Designing a minibinder for a DUF7674 domain-containing protein

Target, a DUF7674 domain-containing protein: MDKYIDDYLTVFAQTSEYIKNEVNRCIEYWLPEPPPTILLFSLVGKALVNQLGSLSQLEKSTLFQHIETGMRSDNDELATAVATGLVESLITASDENESVWQEIESYLHVESKKHALAWKNFGQ

Starting minibinder: SLRERVEELIEEFESGRLPEDEREAARLILIQYLHENAGFTFEDFAPYGPDEGPFIAERAAAVLVERQ

A model of the two together, with the target as the first chain:
């Protein structure tokens, strides 16, 4: 797995043991090859939604700022994985729980919120 | 390999054998392939929405033929 992808995901894995375990499980499943990057980032997004109740406000704020940084990255592979994998999975994982979505929306920044709302309102 | 997994997924879509609980992962694998092999970005995927897997599979199949 490319170093910059690994470094980017470390922020999530250091914040939550649950996210770390989900990432490691995905990597192990795909061995000896790296997992598809977009798929891995989708699992991170689902794991983040699962962890919202366990994270402090500061930890959530830090992680969602990190997501916005990824959305704005000049690295096309990273930006695409954040947008299409991670951010879209936040919507999918919160689809049946409006209060969870409202919390996610309250933490999303400019570019990540724009993408999430476009995905959530697809076909509107 | 990603290519081999994509070939399997296209066949599963065409035959109707893809289980519903595997559709999201399948969509993401196909999107990864299009990104790597045809330069697609998240802006190119915006029109597809959830459950547009068959359209994405058609695009991936065309790319597979072109890149052999």

Every structure and binding outcome here is predicted by computation rather than measured.

1. Once P50F is introduced, the binder is predicted to bind more weakly. The swap replaces a rigid proline in its fourth helix with a bulky aromatic. Neither version is placed reliably on the target, so contacts cannot explain the loss. The starting design remains the parent sequence, the one each new swap builds on.

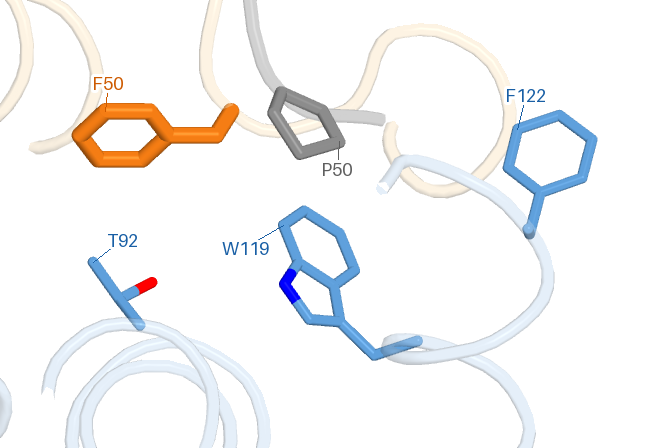
Binder swap P50F, with the old side chain in gray, the new one in orange, and target residues T92, W119 and F122 in blue. The close-ups each come from a single predicted structure, whose polar contacts are dashed; a bond that most other predictions lack is treated as absent in the text.

2. Predicted binding deteriorates after F42E. An aromatic ring in the binder's third helix becomes a negatively charged group. Losing a hydrophobic side chain may be the cost, though the binding position is uncertain both before and after.

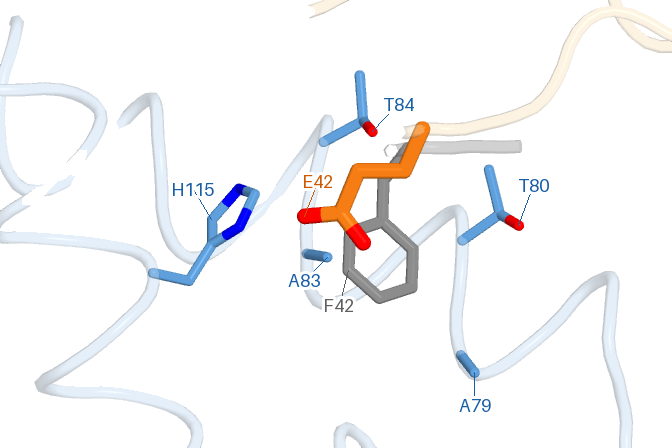
F42E beside target residues A79, T80, A83, T84 and H115.

3. In this model, E24A appears to leave the binder no better or worse at binding. The swap removes a negative charge from its second helix. Neither version docks convincingly enough to show what that charge does, and the parent sequence keeps E24.

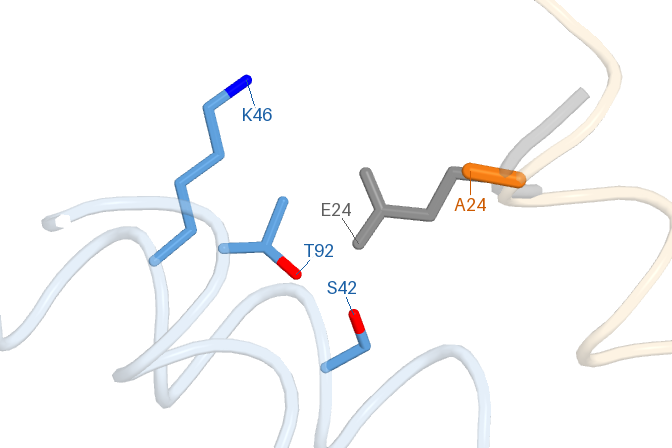
E24A with target residues S42, K46 and T92.

4. For H35R, the predicted outcome is essentially unchanged affinity. Arginine brings a longer, positively charged side chain to the binder's second helix, but the design still has no dependable placement on the target. H35 stays.

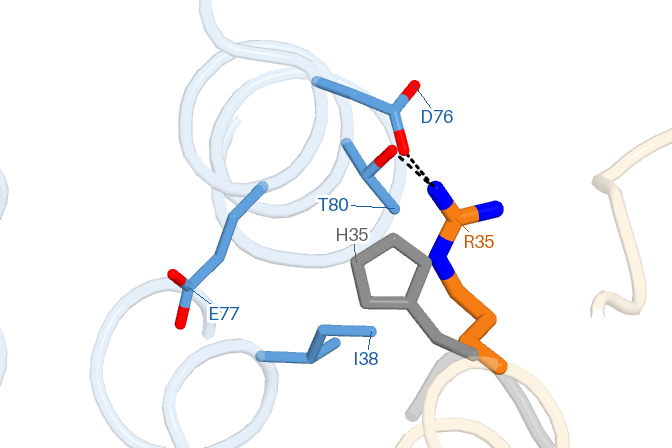
H35R with target residues I38, D76, E77 and T80.

5. With L28Y in place, the modelled binding becomes weaker. Tyrosine puts a broad ring and a hydroxyl where the binder's second helix has a branched aliphatic side chain. Bulk could be the problem, but there are no trustworthy contacts to check.

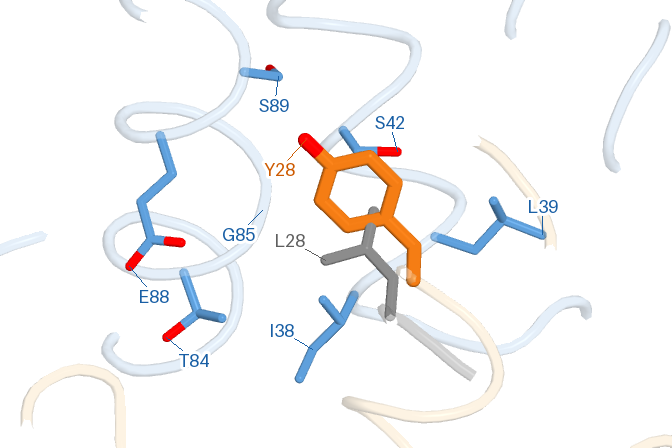
L28Y among target residues including I38, L39, S42 and T84.

6. Binding is expected to deteriorate after R27N. Asparagine is much shorter than arginine and uncharged, so this spot on the binder's second helix may need reach, charge or both. The complex is too uncertain to say which.

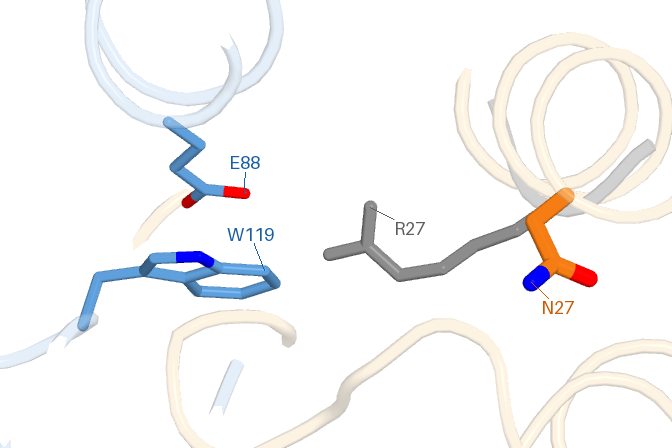
R27N with target residues E88 and W119.

7. In this model, L28F appears to leave the binder worse at binding, again with its placement unresolved. Phenylalanine lacks tyrosine's hydroxyl yet also loses ground, which suggests that the ring itself suits binder position 28 poorly. The parent sequence is still the starting design.

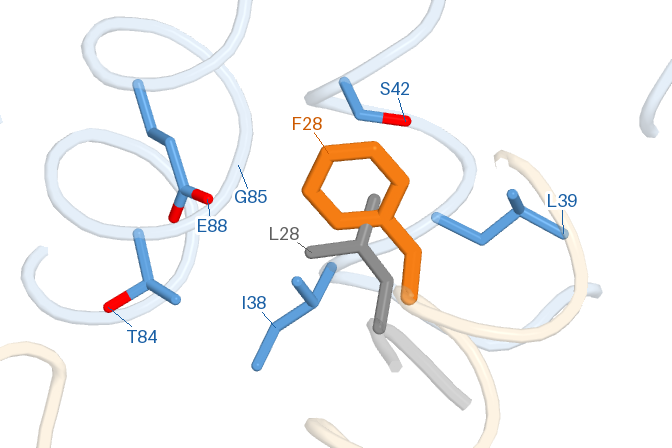
L28F among target residues including I38, L39, S42 and T84.

8. For F55E, the prediction is a large gain of affinity. The binder now settles into a well-defined position, although E55, in its fourth helix, makes no lasting contact with the target. The effect is presumably indirect: trading a hydrophobic ring for a charge might favor this fold or discourage competing orientations. This design becomes the parent sequence.

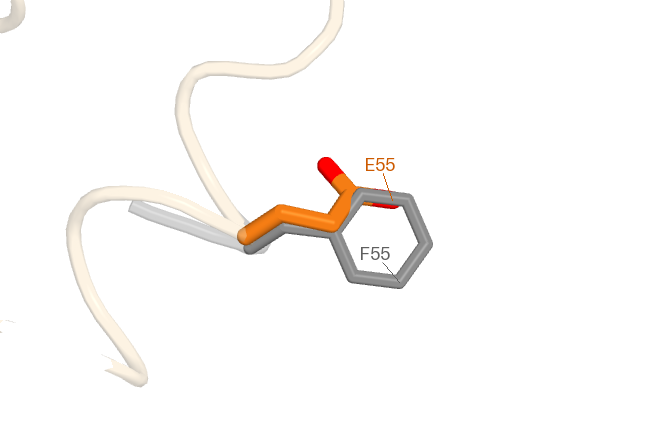
F55E, with no target residue close enough to draw.

9. Once R27K is introduced, predicted binding becomes far weaker. In the parent sequence, binder R27 forms a salt bridge with target E88 and lies against target W119. With lysine, the binder no longer docks reliably. Since both lysine and asparagine fall short, the site probably wants arginine's flat guanidinium group, which can pair with a carboxylate and rest against an aromatic ring.

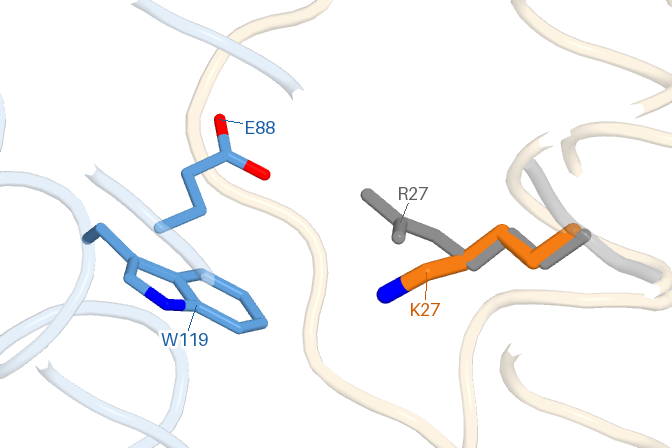
R27K beside target residues E88 and W119.

10. Computed binding remains comparable after V65L. Neither valine nor the slightly larger leucine engages the target consistently from this spot late in the binder's fourth helix, which may be why the swap matters little. It is not kept.

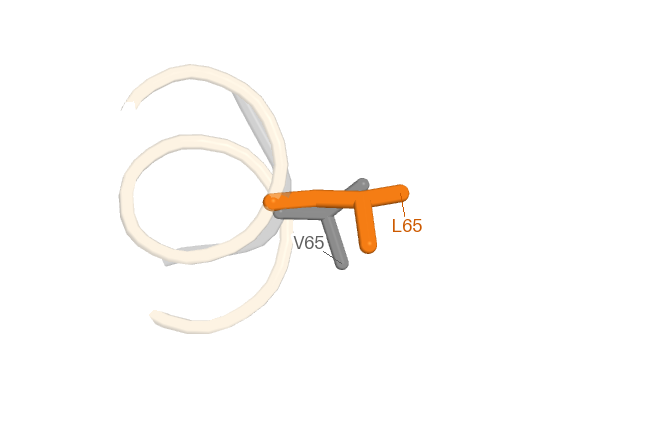
V65L, with no target residue near enough to show.

11. In this model, F45I appears to make the binder worse at binding. Both side chains, in its third helix, only graze target T80 and T84. Elsewhere, binder L28 takes over from I31 against target I38, and binder R5 meets target W30. The ring may help brace the binder's helices, but these mixed changes do not clearly explain the loss.

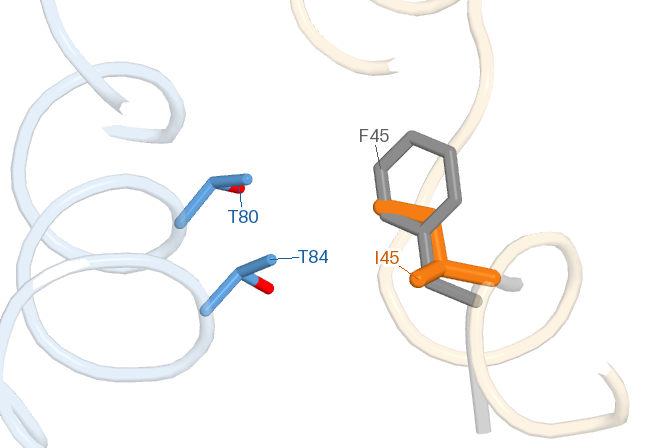
F45I near target residues T80 and T84.

12. The predicted outcome of P54L is a large gain of affinity. Neither residue holds a contact with the target from the binder's fourth helix, but its second helix sits differently: L28 now rests against target I38 and T84, H35 reaches target D76, and I31 leaves target T84. Replacing proline may regularize the fourth helix and help seat the second. The swap joins F55E in the parent sequence.

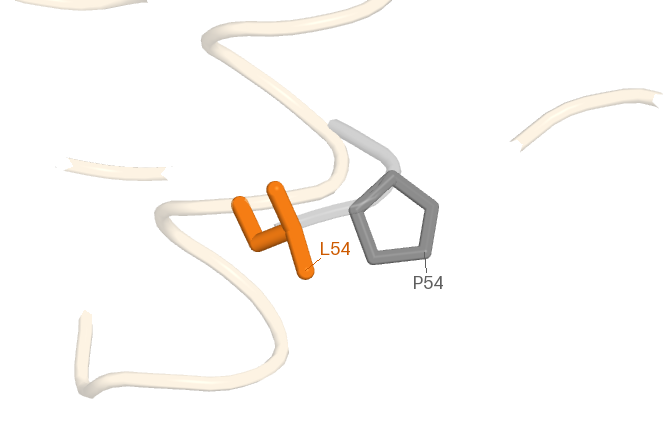
P54L, with the old binder laid onto the new pose and no target residue close enough to draw.

13. Once H35K goes in, the binder is expected to bind far more weakly. Binder H35 nestles against target D76 and E77, whereas lysine finds no stable partner despite its complementary charge. The interface also shifts: binder L28, I31 and Q32 lose target T84, I38 and P36, respectively, while binder E24 gains target T92 and binder F42 gains target I38 and T84. Shape may matter more than charge here. Arginine, which shares histidine's flat end, is tolerated in design 4, though in a binder with no settled position.

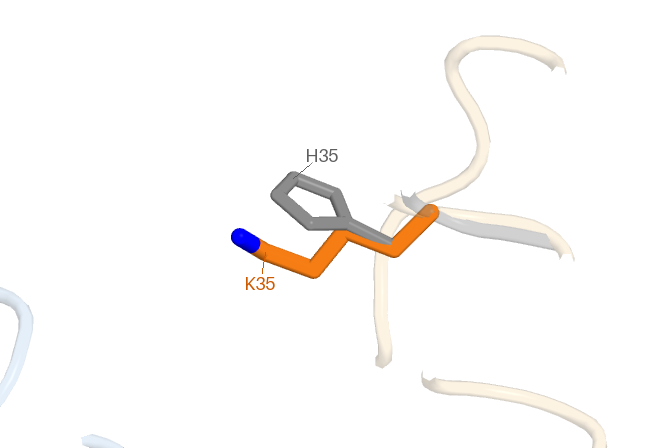
H35K, with the old binder overlaid on the new pose and no target residue near enough to show.

14. Modelled binding deteriorates after G49S. Glycine, in a binder loop, just brushes target W119 and F122, while serine presses against F122. The closer contact does not pay off, perhaps because the loop needs a backbone conformation that glycine adopts more easily.

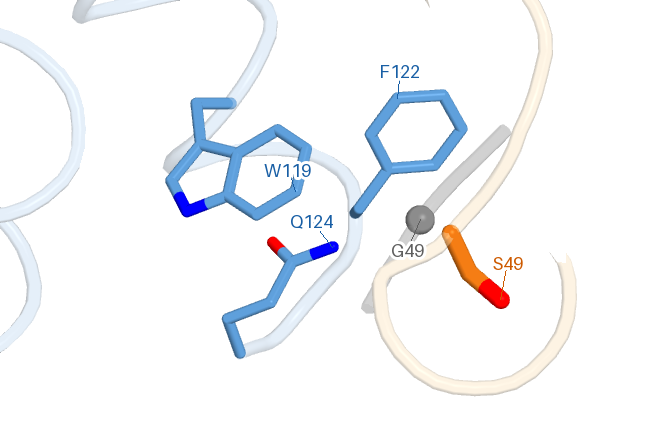
G49S with target residues W119, F122 and Q124.

15. In this model, L28D appears to leave the binder far worse at binding. Binder L28 fits against target I38, L39 and T84. Aspartate stays against I38 and L39 and adds a hydrogen bond to target S42, but loses T84, while binder E24 picks up target T92. Burying a charge beside hydrophobic side chains probably costs more than the hydrogen bond returns. Together with the aromatic swaps, this points to a need for a medium-sized aliphatic residue.

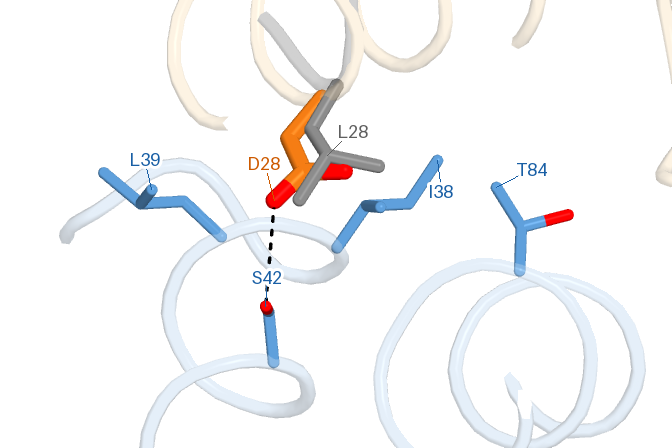
L28D with target residues I38, L39, S42 and T84.

16. For A25E, the predicted outcome is a gain of affinity. Alanine, in the binder's second helix, scarcely reaches target L39, whereas glutamate lies against it. Its methylene groups plausibly supply the packing while its charged tip stays in water. The swap is kept.

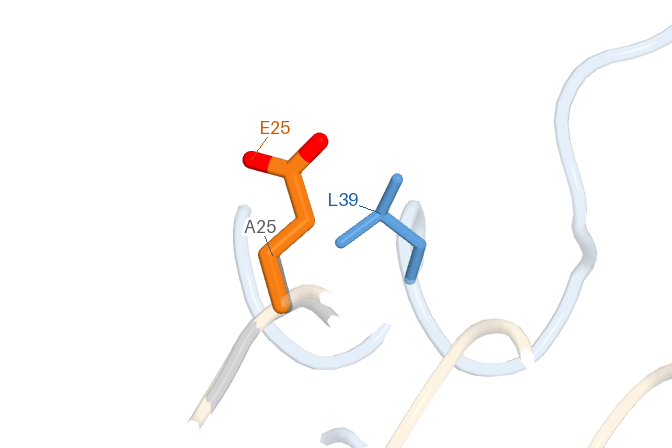
A25E beside target residue L39.

The best design overall is A25E+P54L+F55E, which has a confidently modelled interface and is predicted to bind far better than the start.

Final sequence: SLRERVEELIEEFESGRLPEDEREEARLILIQYLHENAGFTFEDFAPYGPDEGLEIAERAAAVLVERQ

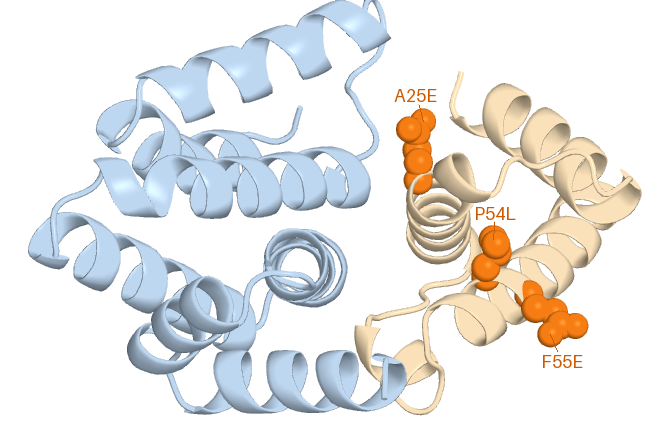
The final complex, with the target in pale blue, the binder in pale orange, and side chains that differ from the start as orange spheres.

The predictions favor a binder whose second helix carries most of the interface. They prefer arginine at binder position 27 for target E88 and W119, leucine at 28 for target I38 and L39, histidine at 35 for target D76 and E77, and glutamate's reach at 25 for target L39. Binder Q32, never varied, hydrogen-bonds to the backbone of target T37 and I38. Binder E24 pairs with target K46 and hydrogen-bonds to target T92, though its value is unproven. From the third helix, binder F42 sets an aromatic ring against target M71, A79, T80 and A83.

Around that core, the predictions favor keeping binder F45, G49 and P50, and choosing leucine at 54 and glutamate at 55, where the largest gains arise without steady target contact. They advise against lysine or asparagine at 27, aromatic rings or aspartate at 28, lysine at 35 and glutamate at 42.